Side-chain choices in a minibinder for a bacterial tautomerase

The binder covers two neighbouring features of its target, a bacterial tautomerase: the edge of a β-strand and the largely nonpolar face of a helix, with several charged side chains around the rim. The 83-residue minibinder lays its first helix against the target helix and pairs a short strand with the target strand.

Target sequence: MPVITVKTVEGATQEQKNRLIERLTEVMQEVLGKNPETTHVIIEEYAAGNWGLRGRTVAAIRAGN

Starting binder sequence: SPERARRLIEAFIRAFVAAVGPLFPGVDTAELRRRLEAMLDATPPSLYEETLANAPAAAEEVYGELAAGENANPLEVTVEDDD

Computed backbone of the complex, before any changes:
Amino acid sequence: MPVITVKTVEGATQEQKNRLIERLTEVMQEVLGKNPETTHVIIEEYAAGNWGLRGRTVAAIRAGN
Amino acid sequence: SPERARRLIEAFIRAFVAAVGPLFPGVDTAELRRRLEAMLDATPPSLYEETLANAPAAAEEVYGELAAGENANPLEVTVEDDD
């Protein structure tokens, strides 16, 4: 049972996420022959203040441009 | 096996590129895919297992280079293929 997880910062619309799920399911079928009926795709979205990079939040990095 | 490792790298590349496209429309996904596939094609089969383990870091590096002028959001993609 394959699982694809995508972690990113918030910003995508629901339509973009729906298309992402469809495309990732297609990739698993085309490349690995996996059954779409048992393929799981999880999208984990984080607030920019909850994602740390280089010891700072993404929110702080963006503001410090 | 080297054949299985290569297929998993391919799946990862396709999944990573597929995630970038809808989430970050300003990123040149054709170039992203081309670079990642070229790296795989240049990899001898004896290194496929090691390459598979390093694929997320390599993909994130290429993504970061292509997205630098676009205020790129961080992205992590994992592909788990359990029996």

All structures and binding outcomes described here come from computation rather than measurement. Each mutant is built on and compared with the template, meaning the best design so far. Mutations are always in the binder, and target residues are identified as such.

What does N73D do at a loop position where asparagine hydrogen-bonds to target R62?

Result: Computed binding goes up, and N73D joins the template. D73 forms a salt bridge with target R62 and touches target V9. Aspartate has nearly the shape of asparagine, so the added charge pairing is a plausible reason.

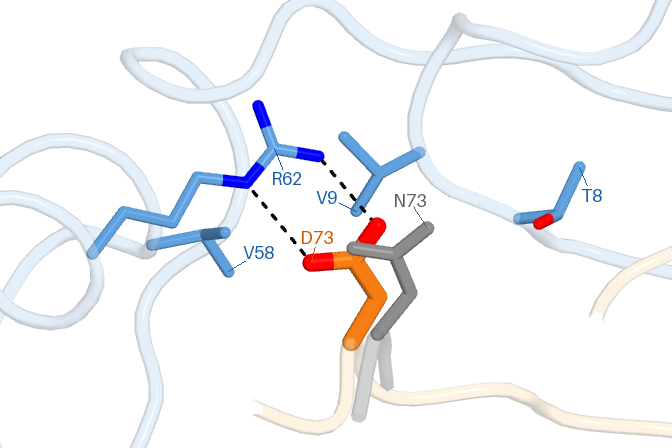
N73D near target T8, V9, V58 and R62, with the old side chain gray, the new one orange and target residues blue. Here and below, any dashes link polar atoms that lie close in one sampled model; some don't hold up in repeat predictions, and the text doesn't count them.

What follows from G64R+A68G, in the third helix and a loop, where neither original residue keeps steady contact with the target?

Result: This mutant is a better predicted binder, and both mutations are carried forward. The new residues also lack steady contacts, but binder A18 now meets target R23, and binder P22 rests against target Q16 and R19. The effect may be indirect, and neither mutation can be credited alone.

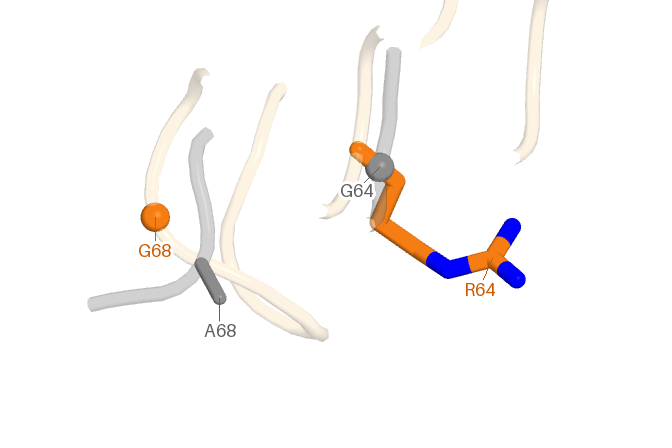
G64R+A68G, with no target residue close enough to be drawn.

In the first helix, A15 grazes target L24 and V27, while D81 in the tail forms a salt bridge with target K34. How does A15W+D81I fare?

Result: Computed binding goes down sharply, and the template stays. W15 presses against target L24, V27, M28 and L32, and I81 trades the salt bridge for contact with target L32. Binder A11, P22 and V79 lose their packing against target L32, Q16 and M28, respectively. The large ring may wedge the surfaces apart, though the lost charge pair could also matter.

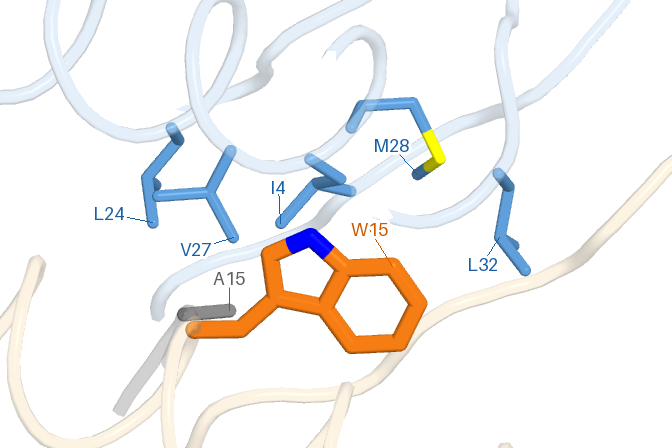
A15W among target I4, L24, V27, M28 and L32.

What about A11M+D81S, which replaces a first-helix alanine lying against target V31 and L32, along with the partner of target K34?

Result: Predicted binding is about the same, so neither is kept. M11 also reaches target M28 and S81 hydrogen-bonds to target K34, while binder L8 loses target L32. Gains and losses may cancel.

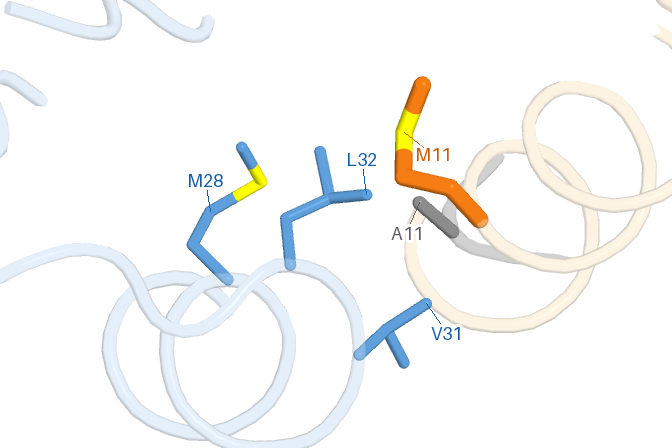
A11M beside target M28, V31 and L32.

Strand residues T78 and E80 make backbone hydrogen bonds with target T5 and V3, respectively. What does T78R+E80D do?

Result: Computed binding holds level, and the template stands. Both bonds persist, probably because main-chain pairing depends little on these side chains.

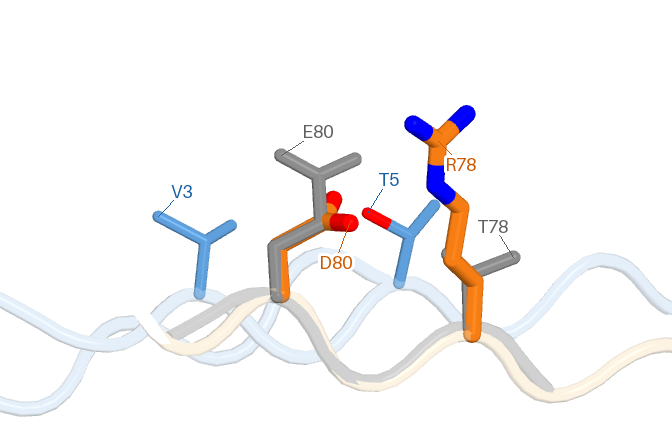
T78R+E80D opposite target V3 and T5.

How does D73N+L75V compare, given that in this loop D73 pairs with target R62 and L75 brushes target K7 and W51?

Result: It is a comparable predicted binder and is not adopted. N73 hydrogen-bonds to target R62 and touches target V9, while V75 skims target V6, K7 and T8. Binder A19 gains contact with target L20, and binder P74 a backbone hydrogen bond to target T8. These may offset the missing salt bridge, which appears dispensable in this combination.

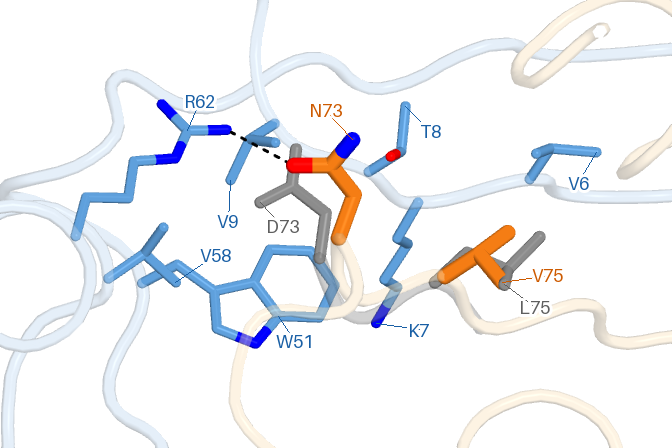
D73N+L75V near target V6, K7, T8, V9, W51 and R62.

In the template, the tail residue D83 forms a salt bridge with target K34. What happens with D83Q?

Result: Predicted binding hardly moves, and D83 stays. Q83 only brushes target K34, and binder D82 loses contact with target M1. A charge pair at a chain end, likely mobile and exposed to water, may be worth little.

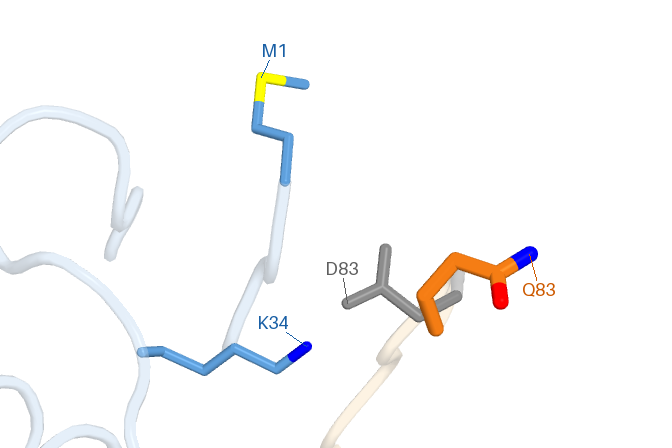
D83Q near target M1 and K34.

What does E80T do where the binder strand pairs with the backbone of target V3?

Result: Computed binding is essentially unchanged, as is the template. T80 keeps the pairing and adds a hydrogen bond to the backbone of target V3, which may merely replace one with water.

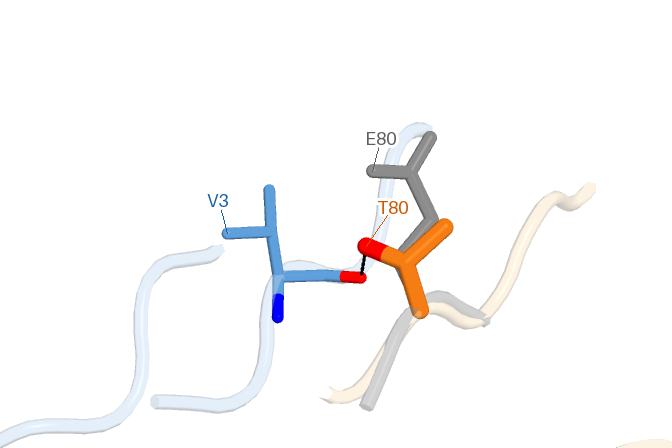
E80T opposite target V3.

A11 contacts target V31 and L32, and its helix neighbour R14 lies across target V27 and V31 while forming a salt bridge with target E30. What comes of A11L+R14I?

Result: The pair is predicted to leave binding much as it was and is not kept. L11 touches only target L32, and I14 retains the two valine contacts without the salt bridge. Binder L8, A18 and P22 lose some packing, and binder R64 approaches the like-charged target R54. The contacts do not explain why these losses cost so little.

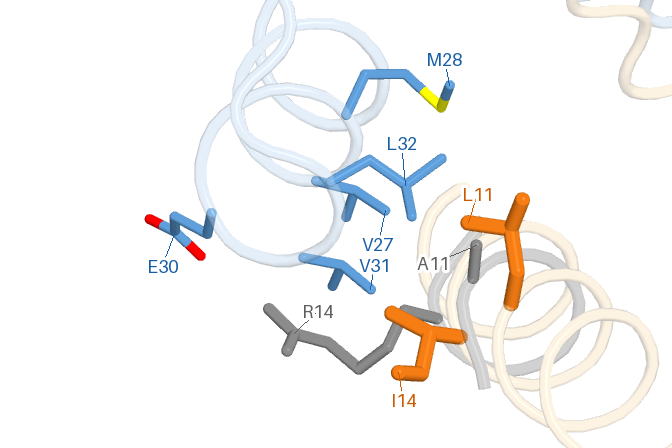
A11L+R14I facing target V27, M28, E30, V31 and L32.

Further along the first helix, P22 sits against target Q16, R19 and L20, with a backbone hydrogen bond to that glutamine. What does P22I do?

Result: P22I is predicted to improve binding and enters the template. I22 keeps the same partners. Binder V77 gains contact with target V6, while binder A18 and D83 lose target R23 and K34, and binder R64 nears target R54. Unlike proline, isoleucine can donate a backbone hydrogen bond, so it may steady the helix or simply fit this patch more closely.

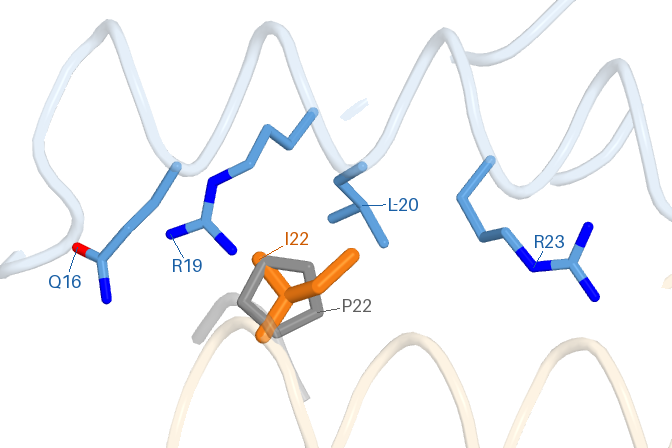
P22I beside target Q16, R19, L20 and R23.

How does A11E+L23F fare, changing first-helix residues that touch target V31 and L32 at one end and target L20 at the other?

Result: This mutant is a poorer predicted binder and is set aside. Yet contacts grow: E11 adds target M28, F23 adds target T8, A12, Q16 and K17, and binder R7 and A19 reach target L32 and L20. Placing a carboxylate among nonpolar side chains may be costly, or the ring may crowd its site. The two effects cannot be separated here.

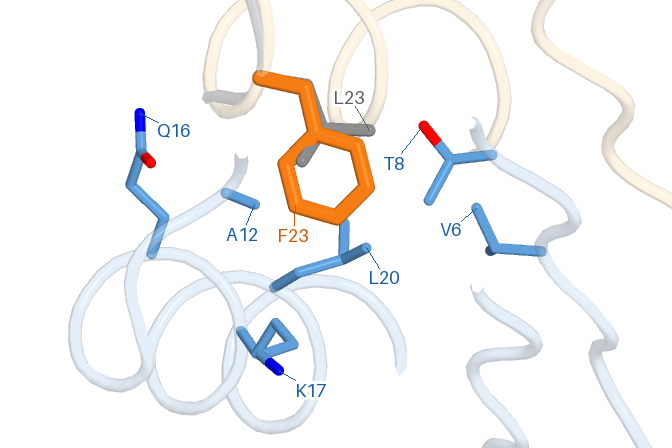
L23F among target V6, T8, A12, Q16, K17 and L20.

What does E80D do alone, at the strand position paired with target V3?

Result: Computed binding stays about level, and E80 remains. The backbone bond survives, which may be why it matters little that binder V77 and V79 lose contact with target V6 and I4.

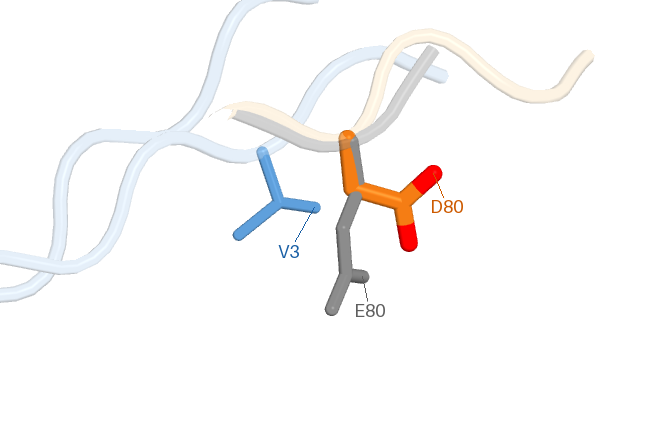
E80D opposite target V3.

Early in the first helix, L8 leans on target L32. What is the effect of L8F?

Result: The mutant is a similar predicted binder, so L8 stays. F8 meets the same leucine and finds no new partner, suggesting that either nonpolar side chain serves.

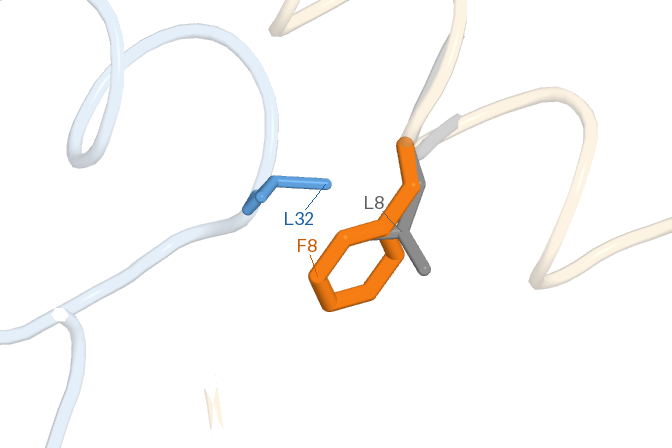
L8F beside target L32.

D83 has no lasting target contact in the current template. How does D83S compare?

Result: There is no appreciable change in predicted binding or any change of template. S83 makes only glancing contact with target K34, consistent with a peripheral position.

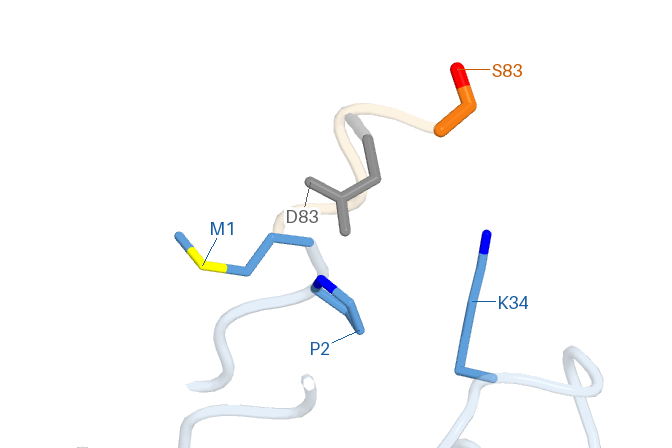
D83S near target M1, P2 and K34.

L75 lightly touches target V6, K7, T8 and W51, while strand residue E76 holds target K7 through backbone pairing, packing and a salt bridge. What does L75F+E76R do?

Result: Computed binding is about the same, and neither is adopted. R76 keeps only the backbone bond, and F75 settles against target T8. Binder P74 gains target L53, binder V77 loses target V6, and binder R64 is no longer near target R54. The salt bridge may be minor, or the other changes may compensate.

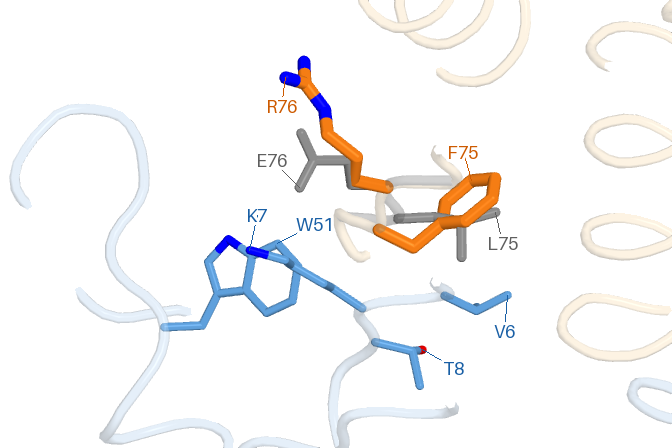
L75F+E76R near target V6, K7, T8 and W51.

What happens with D73E+E80S, at the salt bridge to target R62 and the backbone pairing with target V3?

Result: Predicted binding holds steady, and the template is retained. Both interactions persist, while binder R64 parts from target R54. The target's R62 seems to accept an acidic partner of either length.

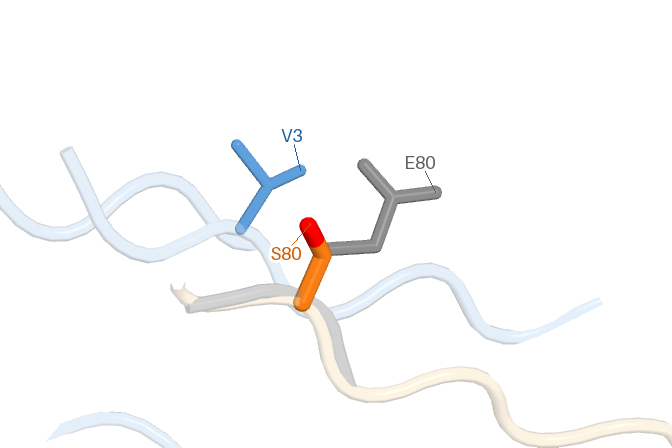
E80S opposite target V3.

How does E80T, at the residue paired with target V3, behave now that the template carries I22?

Result: Again computed binding is little changed, and the mutation is not kept. T80 makes its extra hydrogen bond to the backbone of target V3, apparently for no net gain.

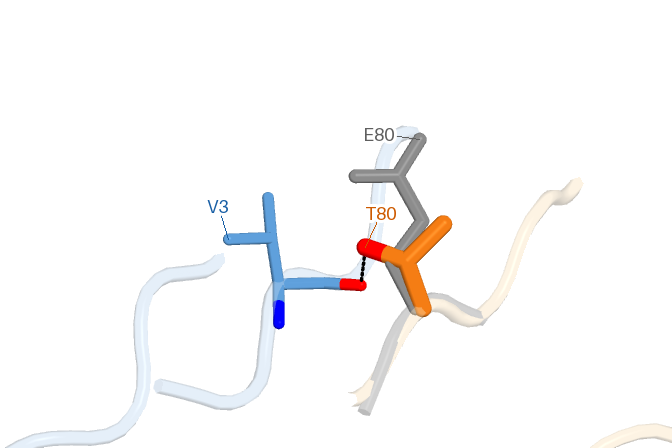
E80T next to target V3.

What does A15V do where alanine makes only light contact with target L24 and V27?

Result: It gives an equivalent predicted binder, so A15 stays. V15 fits against target I4, L24 and V27. There seems to be room for a modestly larger side chain, but little reward for filling it.

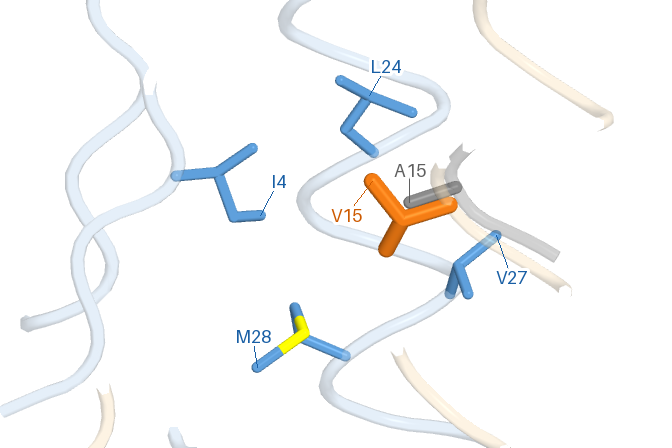
A15V among target I4, L24, V27 and M28.

What comes of E80V, which puts a nonpolar side chain on the residue paired with target V3?

Result: Computed binding shows no clear shift, and the template stands. V80 preserves the backbone bond, and binder D81 gains packing against target K34. As with aspartate, threonine and serine, the main chain appears to do the work.

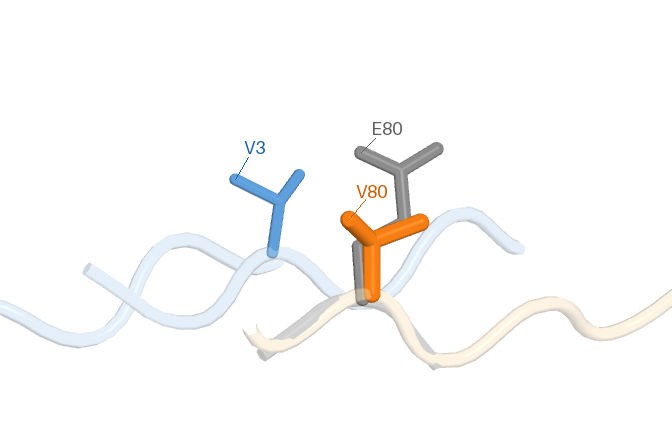
E80V opposite target V3.

The best design overall carries P22I+G64R+A68G+N73D. It is a far better predicted binder than the start, and its interface is modelled with confidence.

Final binder sequence: SPERARRLIEAFIRAFVAAVGILFPGVDTAELRRRLEAMLDATPPSLYEETLANAPAAAEEVYRELAGGENADPLEVTVEDDD

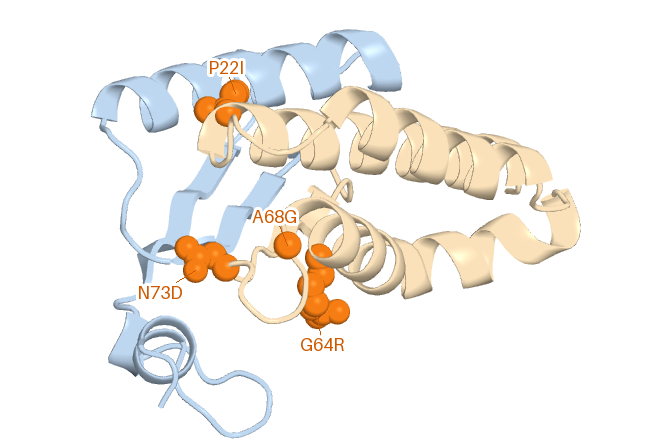
The whole final complex, with the target pale blue, the binder pale orange and side chains that differ from the start as orange spheres.

Against the target helix, the predictions favor a mostly nonpolar binder face: L8 and A11 at target L32, R14 across target V27 and V31, and I22 and L23 at target L20. Isoleucine is preferred to proline at binder position 22, and alanine or valine suits position 15. They also favor R64 with G68, though neither has a clear direct role.

Along the target strand, binder positions 76, 78 and 80 supply backbone hydrogen bonds and tolerate the side chains tried, while P74, V77 and V79 supply nonpolar packing. An acidic residue at binder position 73 suits target R62, and binder D81 pairs with target K34, although neither salt bridge appears essential. The combinations to avoid are A15W+D81I and A11E+L23F. Each brings a bulky ring to the target helix alongside a change of charge, and each is predicted to impair binding despite making new contacts.